The target was a SpoVT/AbrB family transcription regulator, or possibly one domain of it.

Target sequence: MEESNMAEEVLLRFHAKISSGGRITLPETSRKYLKLKNGDFVKIRVKKVKFDESKLTIRRISEAVVYGKVASRGQITIPKHIMQALGLREGDIVEVDLLEFSYAPS

Starting nanobody, numbered sequentially along the chain: QVQLQESGGGLVQAGGSLRLSCATSTHLSVLLRMAWFRQAPGKEREFVAVLAVVFGKTDYANSVKNRFTISRDNAKNTVYLQMNSLKPEDTAVYYCAAASDNVDYANSGNYLNWGQGTQVTVSS

Predicted starting complex, target first:
Amino acid sequence: MEESNMAEEVLLRFHAKISSGGRITLPETSRKYLKLKNGDFVKIRVKKVKFDESKLTIRRISEAVVYGKVASRGQITIPKHIMQALGLREGDIVEVDLLEFSYAPS
Amino acid sequence: QVQLQESGGGLVQAGGSLRLSCATSTHLSVLLRMAWFRQAPGKEREFVAVLAVVFGKTDYANSVKNRFTISRDNAKNTVYLQMNSLKPEDTAVYYCAAASDNVDYANSGNYLNWGQGTQVTVSS
């Protein structure tokens, strides 16, 4: 039985291709809106997905929470142990939920 | 709250072409699907075309297949509908719509984000 509990609020959901070093990029428009900059901290949920070409849908396979630091150009690194646990590699498209963020002390 | 803005509609003779644009207020990676619908006077809104934005896959209503092409420009956060070989029955208000989750992509009732529409009139 799935009772309706308060799910953790998702501030932003987007899709990203994993680049070299396990990096994903927060969309620039979202970074500007949220005033996120290099050095700030984020809590994200990274989801492995598979695309169904016949229905144009995604199926969410597995997920993990990552605490990261925003790097230049909005990049966040997915730790290697998370990449391995989810079976992710460079070139894969993931679904990302931004759950929380905080500004770094100046 | 994604804002969508269509443009490029107008009056065109049968056999002509138009390109519609749908500018978005957000990076296209935030959207799972972008679709075009149209509505002629006295008719229900009908599916025209869809793009699975990040995955690059498309589908079309049979009535427009091989005449219309949906595409995108990620740098401009814009989706396009290239309409060729236009017929009078293509006359309608064209709407772009966006969805951030899995839905039946041909059902207009499943989209929550819409533009205000742009009129396309095809004269014979």
């Amino acid at each position: 039985m799935e009772e309706s509990n308060m799910a953790e609020e998702v501030l932003l959901r987007f899709h990203a291709k994993i680049s070299s070093g396990g990096r994903i990029t927060l969309p620039e428009t979202s970074r500007k809106y949220l005033k996120l900059k290099n050095g700030d901290f984020v809590k994200i949920r990274v989801k492995k997905v598979k695309f169904d070409e016949s229905k144009l849908t995604i199926r969410r396979i597995s997920e993990a929470v990552v605490y990261g630091k925003v790097a230049s150009r909005g990049q966040i690194t997915i730790p290697k142990h998370i990449m391995q646990a989810l079976g992710l590699r460079e070139g894969d498209i993931v679904e990302v939920d931004l759950l929380e963020f905080s500004y770094a002390p100046s | 709250q994604v804002q969508l803005q269509e443009s490029g509609g107008g009056l065109v003779q049968a056999g002509g072409s138009l390109r519609l644009s749908c500018a978005t207020s957000t990076h296209l990676s935030v959207l799972l699907r972008m679709a075009w619908f149209r509505q002629a006077p006295g008719k229900e809104r009908e599916f025209v075309a869809v793009l699975a934005v990040v995955f690059g896959k498309t589908d079309y209503a049979n009535s427009v297949k091989n005449r219309f092409t949906i595409s995108r420009d990620n740098a401009k956060n814009t989706v396009y509908l290239q309409m060729n070989s236009l017929k009078p029955e293509d006359t309608a208000v064209y709407y772009c719509a966006a969805a951030s989750d899995n839905v039946d992509y041909a059902n207009s009732g499943n989209y929550l984000n819409w533009g205000q529409g742009t009129q396309v009139t095809v004269s014979s």

Every structure and every change in binding described here came from computation, and none was measured.

## Round 1: V50P and V54L

Together, V50P and V54L in CDR2 were strongly disfavored by the calculation. The binder's Val50 had only grazed target Leu56, while its Val54 had rested against target His15 and Ile93. The variant could not be placed reliably, so its contacts were unknown. Proline may have distorted the backbone, or leucine may have crowded the site.

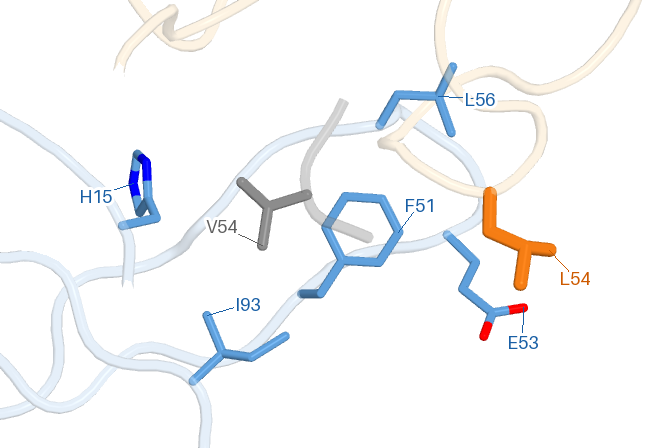
V54L laid onto the earlier pose near target His15, Phe51 and Ile93, with the old side chain gray, the new one orange and target residues blue. Only one of the repeated predictions is pictured each time, with dashes for its possible hydrogen bonds; a bond that most other predictions lack is treated as absent in the text.

## Round 2: A52R and N102W

The calculation strongly disfavored A52R in CDR2 with N102W in CDR3. The binder's Ala52 had sat against target Phe51. Its Asn102 had touched target Thr57 and Ile58, hydrogen bonding to the latter's backbone. No dependable pose emerged, and either of the much larger side chains might have been too big.

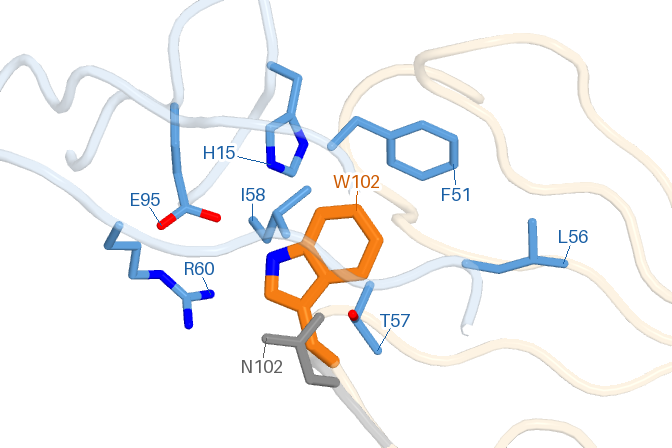
N102W laid onto the earlier pose near target Thr57, Ile58 and Arg60.

## Round 3: S29L and S100D

S29L in CDR1, paired with S100D in CDR3, was heavily disfavored. Binder residue 29 kept its backbone-to-backbone hydrogen bond with target His15, and both it and binder Leu32 gained contact with that histidine. Binder residue 100 had no lasting contact before or after. The contacts left the result unexplained.

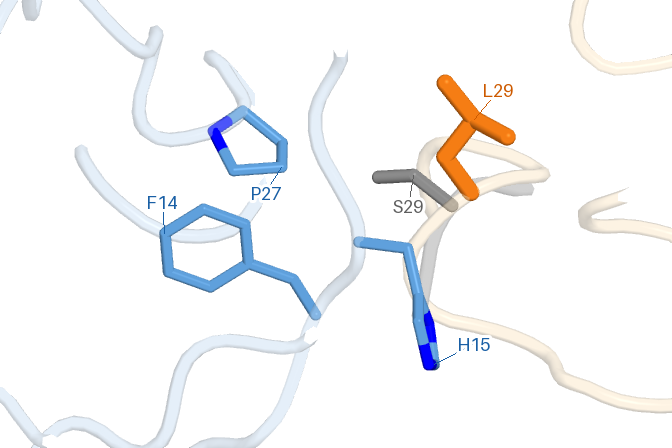
S29L beside target Phe14, His15 and Pro27.

## Round 4: D101S

With D101S in CDR3, the calculation showed no real preference. The binder's Asp101 had formed a salt bridge with target Arg60, whereas serine made no stable contact. The bridge seemed to be worth little, as is common where water competes for the charges. The starting sequence remained the working design.

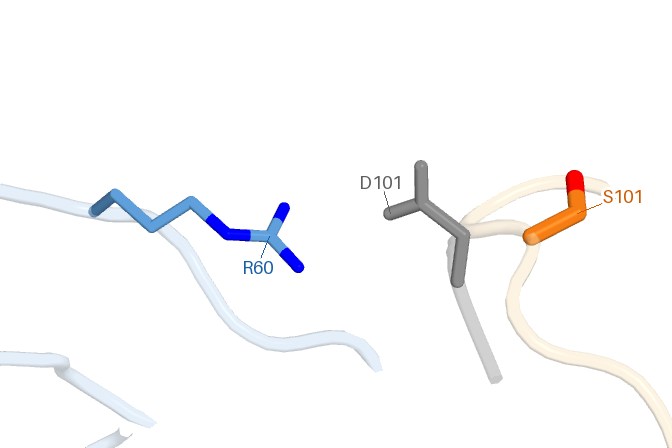
D101S near target Arg60.

## Round 5: K57A and T58A

K57A and T58A, both in CDR2, were favored by the calculation and entered the working design. The binder's Lys57 had lain against target Phe51 and Glu53, forming a salt bridge with the glutamate. Alanine kept only the Phe51 contact. Binder Ala58 brushed target Leu56, where threonine had made no lasting contact, and binder Asn102 stopped packing against target Ile58.

A small nonpolar group may have suited the aromatic ring better than a long, charged one, although neither replacement was tested alone.

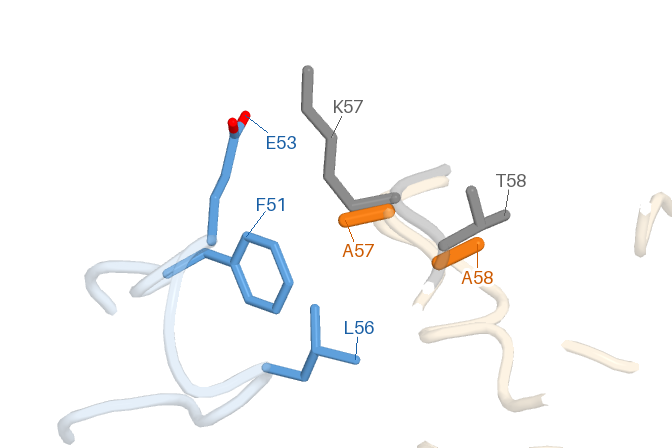
K57A and T58A with target Phe51, Glu53 and Leu56.

## Round 6: R33Y

The calculation strongly favored R33Y in CDR1, and it was carried forward. In the working design, Arg33 had leaned on target Leu56 and hydrogen bonded to its backbone. Tyrosine did both as well, so the contacts alone did not explain the gain. Plausibly, a rigid, neutral ring was easier to bury beside leucine than a flexible, charged chain, while still offering a hydrogen-bond donor.

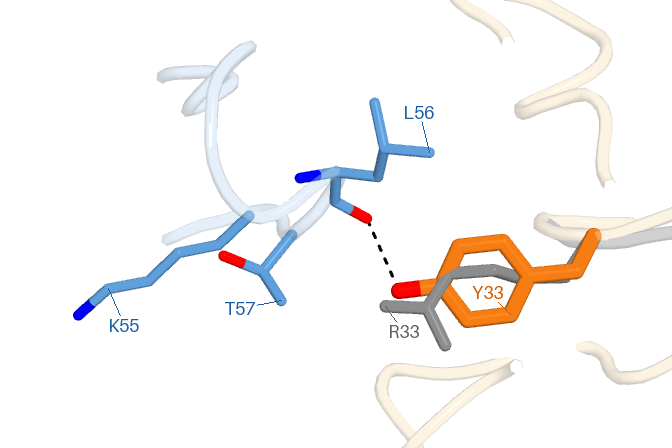
R33Y beside target Lys55, Leu56 and Thr57.

## Round 7: S29T and Y105E

Combining S29T in CDR1 with Y105E in CDR3 was strongly disfavored. Binder Thr29 preserved the backbone bond to target His15, and nearby contacts shifted. The binder's Tyr105 had nestled against target Leu56, but glutamate scarcely reached it. Trading a ring for a charge beside a hydrophobic residue was a likely cost, though threonine may have contributed.

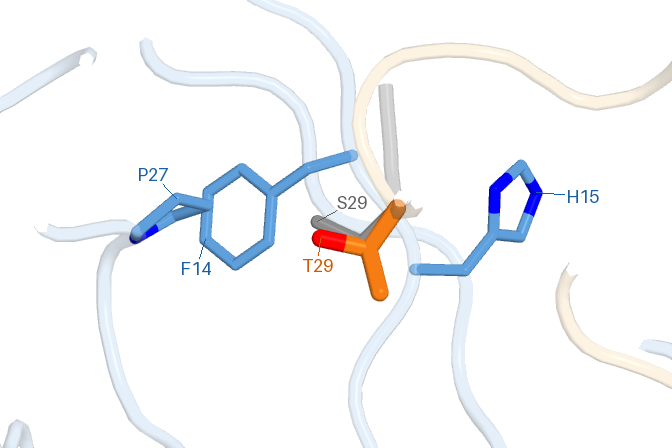
S29T near target Phe14, His15 and Pro27.

## Round 8: N102V

On its own, N102V was disfavored by the calculation. The binder's Asn102 had touched target Thr57 and hydrogen bonded to the backbone of target Ile58. Valine, with no polar side-chain atoms, held neither contact. Binder Ala52 gained contact with target Leu56, but apparently this did not compensate.

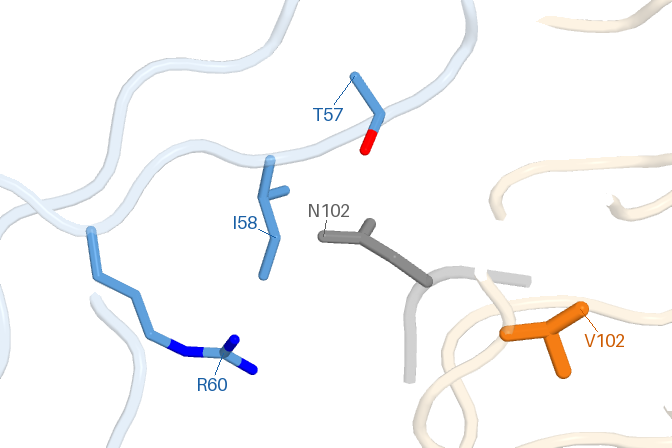
N102V with target Thr57, Ile58 and Arg60.

## Round 9: N102D

The calculation also disfavored N102D. The binder's aspartate formed a salt bridge with target Arg60 but gave up asparagine's contacts with target Thr57 and Ile58. Although similar in shape, aspartate lacks the amide's hydrogen-bond donor. The new charge pair seemed a poor substitute for a snug fit along the target strand.

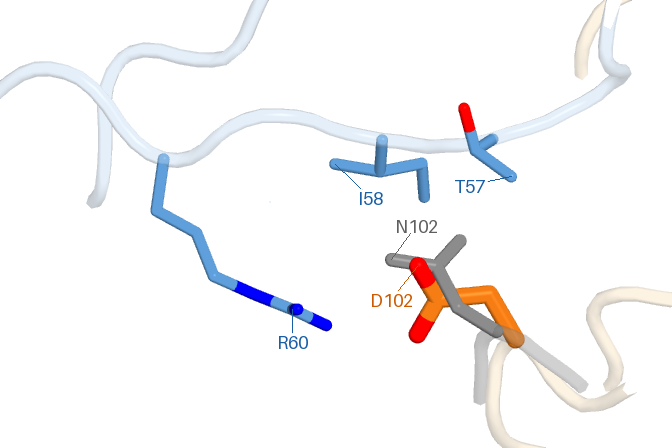
N102D with target Thr57, Ile58 and Arg60.

## Round 10: S29G and N102K

S29G together with N102K was sharply disfavored. Binder Gly29 still bonded to the backbone of target His15. Binder Lys102 kept the bond to target Ile58, but lost the contact with Thr57 and brought a positive charge close to target Arg60. Binder Leu32 also slipped off target Ile58. Charge repulsion, a floppier CDR1, or both could have been responsible.

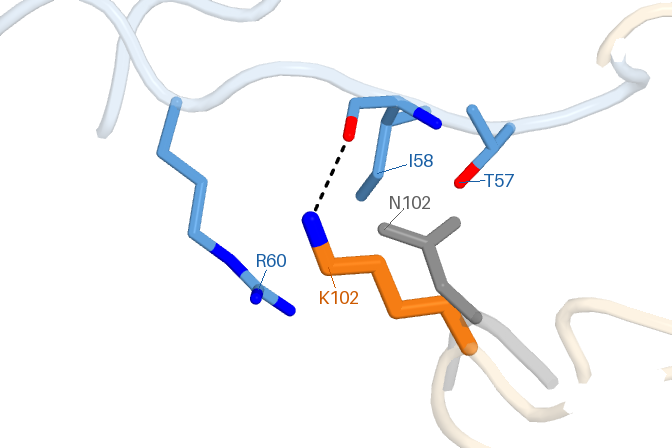
N102K near target Thr57, Ile58 and Arg60.

## Round 11: S29L

Tested alone on the working design, S29L was disfavored by the calculation. The binder's leucine retained serine's backbone bond to target His15, added another bond to that residue and reached target Pro27. Meanwhile, binder Phe55 lost touch with target His15. The added contacts brought no predicted benefit, perhaps because the small, polar serine fitted this strand edge more comfortably.

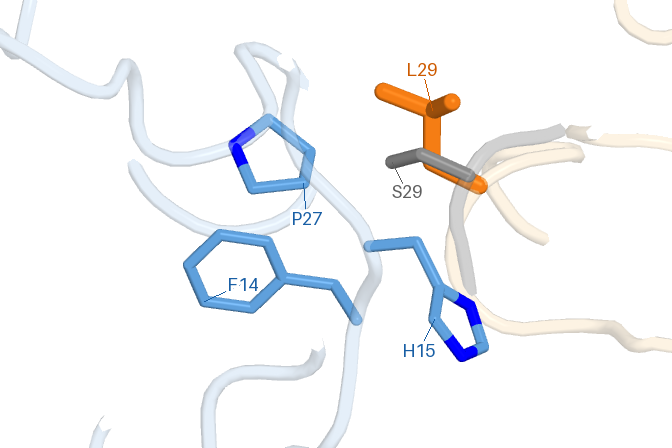
S29L beside target Phe14, His15 and Pro27.

## Round 12: D101W

The calculation disfavored D101W. In the working design, Asp101 had formed salt bridges with target Arg13 and Arg60. Tryptophan instead lay against Arg60, and binder Phe55 came away from target His15. Since serine had been tolerated here in the starting design, bulk may have mattered as much as the lost charge.

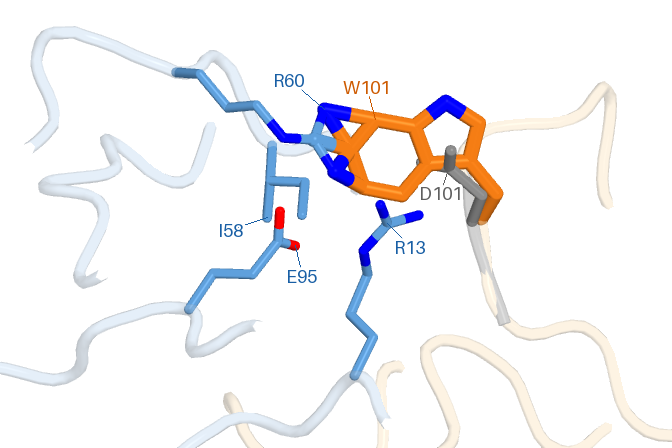
D101W among target Arg13, Ile58, Arg60 and Glu95.

## Round 13: V30D

V30D in CDR1 was disfavored by the calculation. The binder's Val30 had lightly touched target Leu12, Arg13, Phe14, Pro27 and Ser30. Aspartate made similarly faint contacts, leaving target Leu12 and approaching Thr29, with no salt bridge to Arg13. An unpaired charge in these partly nonpolar surroundings probably carried a cost.

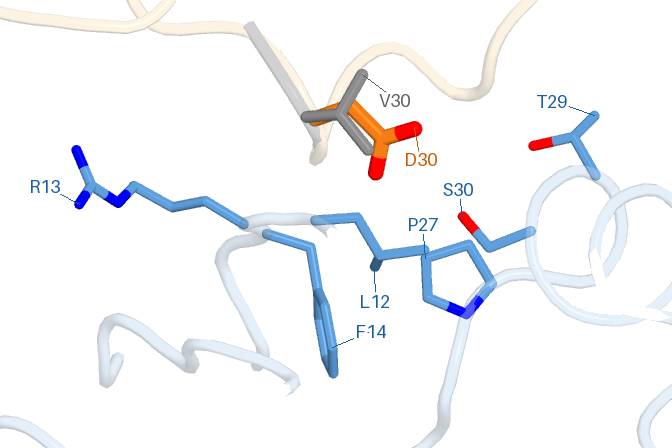
V30D near target Leu12, Arg13, Phe14, Pro27, Thr29 and Ser30.

## Round 14: S29T and F55M

The pairing of S29T with F55M in CDR2 was disfavored. Binder Thr29 again kept the backbone bond to target His15. The binder's Phe55 had spanned target His15, Phe51, Ile58 and Ile93, whereas methionine held only Phe51. Binder Val30 and Ala52 gained contact with target Leu12 and Leu56, respectively. A broad ring probably filled this hydrophobic patch better, but the two replacements' effects were not separated.

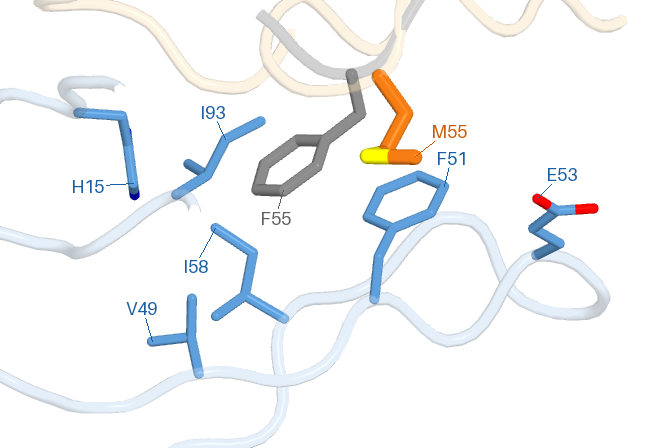
F55M among target His15, Phe51, Ile58 and Ile93.

## Round 15: A58P

The calculation strongly disfavored A58P. The binder's Ala58 had only skimmed target Leu56, yet with proline the complex could not be modelled with confidence. Proline removes a backbone donor and restricts the chain, so it may have disturbed the strand supporting CDR2.

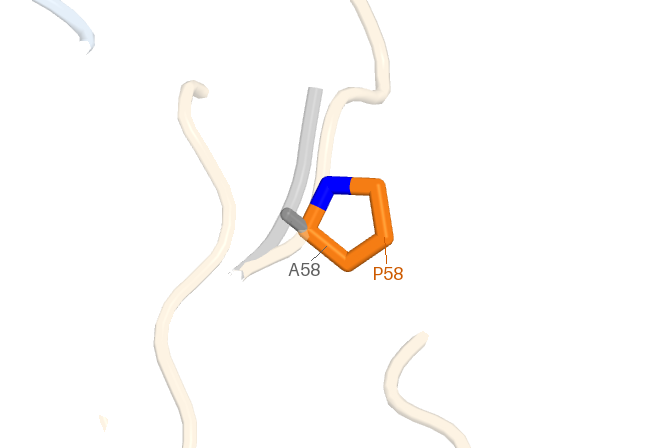
A58P laid onto the earlier pose, with no target residue close enough to be drawn.

## Round 16: Y105W

Y105W was neither favored nor disfavored, and it was not kept. Like tyrosine, the binder's tryptophan rested on target Leu56, and it added a hydrogen bond to the backbone of target Lys55. Binder Phe55 lost contact with target His15. Either ring appeared able to cover the leucine.

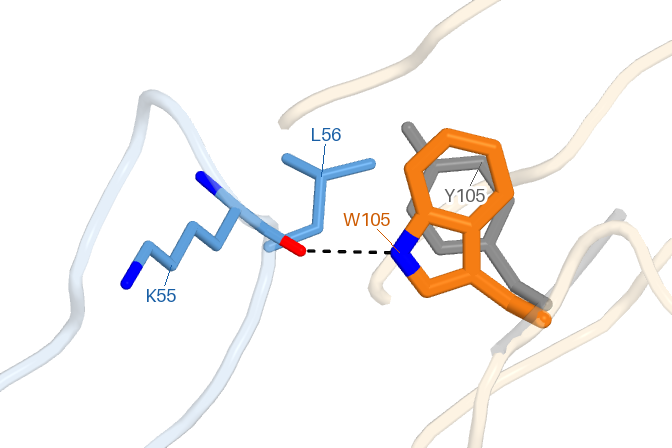
Y105W beside target Lys55 and Leu56.

## What the predictions favored

The best design was the one from round 6, carrying R33Y, K57A and T58A. The calculation strongly favored it over the start and gave it a confident interface.

Final nanobody: QVQLQESGGGLVQAGGSLRLSCATSTHLSVLLYMAWFRQAPGKEREFVAVLAVVFGAADYANSVKNRFTISRDNAKNTVYLQMNSLKPEDTAVYYCAAASDNVDYANSGNYLNWGQGTQVTVSS

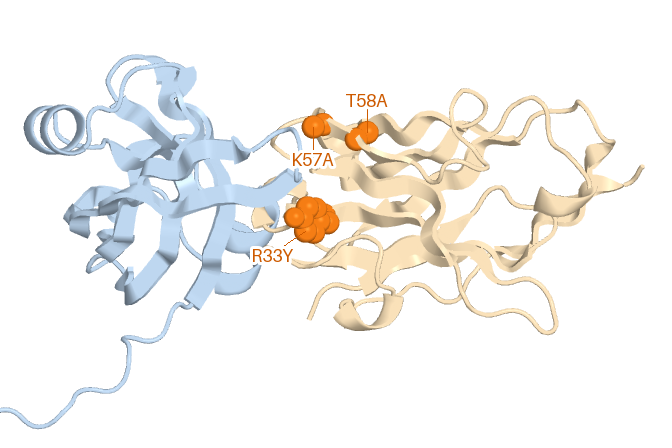
The whole final complex, with the target pale blue, the binder pale orange and the side chains that differ from the start as orange spheres.

The predictions favored nonpolar cover for the target's hydrophobic strand residues. Binder Phe55 spanned target His15, Phe51, Ile58 and Ile93, supported by binder Leu32, Val54 and the small Ala52 and Ala57. Target Leu56 suited aromatic partners: tyrosine at binder position 33, the clearest single gain, and tyrosine or tryptophan at 105.

Around this core, binder His27, Ser29 and Asn102 hydrogen bonded to target Thr29, His15 and Ile58, respectively. No variant that replaced the small serine or the neutral asparagine matched the design it came from. Salt bridges appeared less valuable, since those from binder positions 57 and 101 could be given up without a net predicted loss.

The predictions argued against proline at binder position 58, negative charge at 30 or 102, valine at 102, and bulk at 29 or 101. From paired replacements only, they also cautioned against proline at 50, large residues at 52 or 102, a larger one at 54, and losing the rings at 55 or 105. Overall, they favored well-fitted, mostly neutral side chains over simply adding contacts.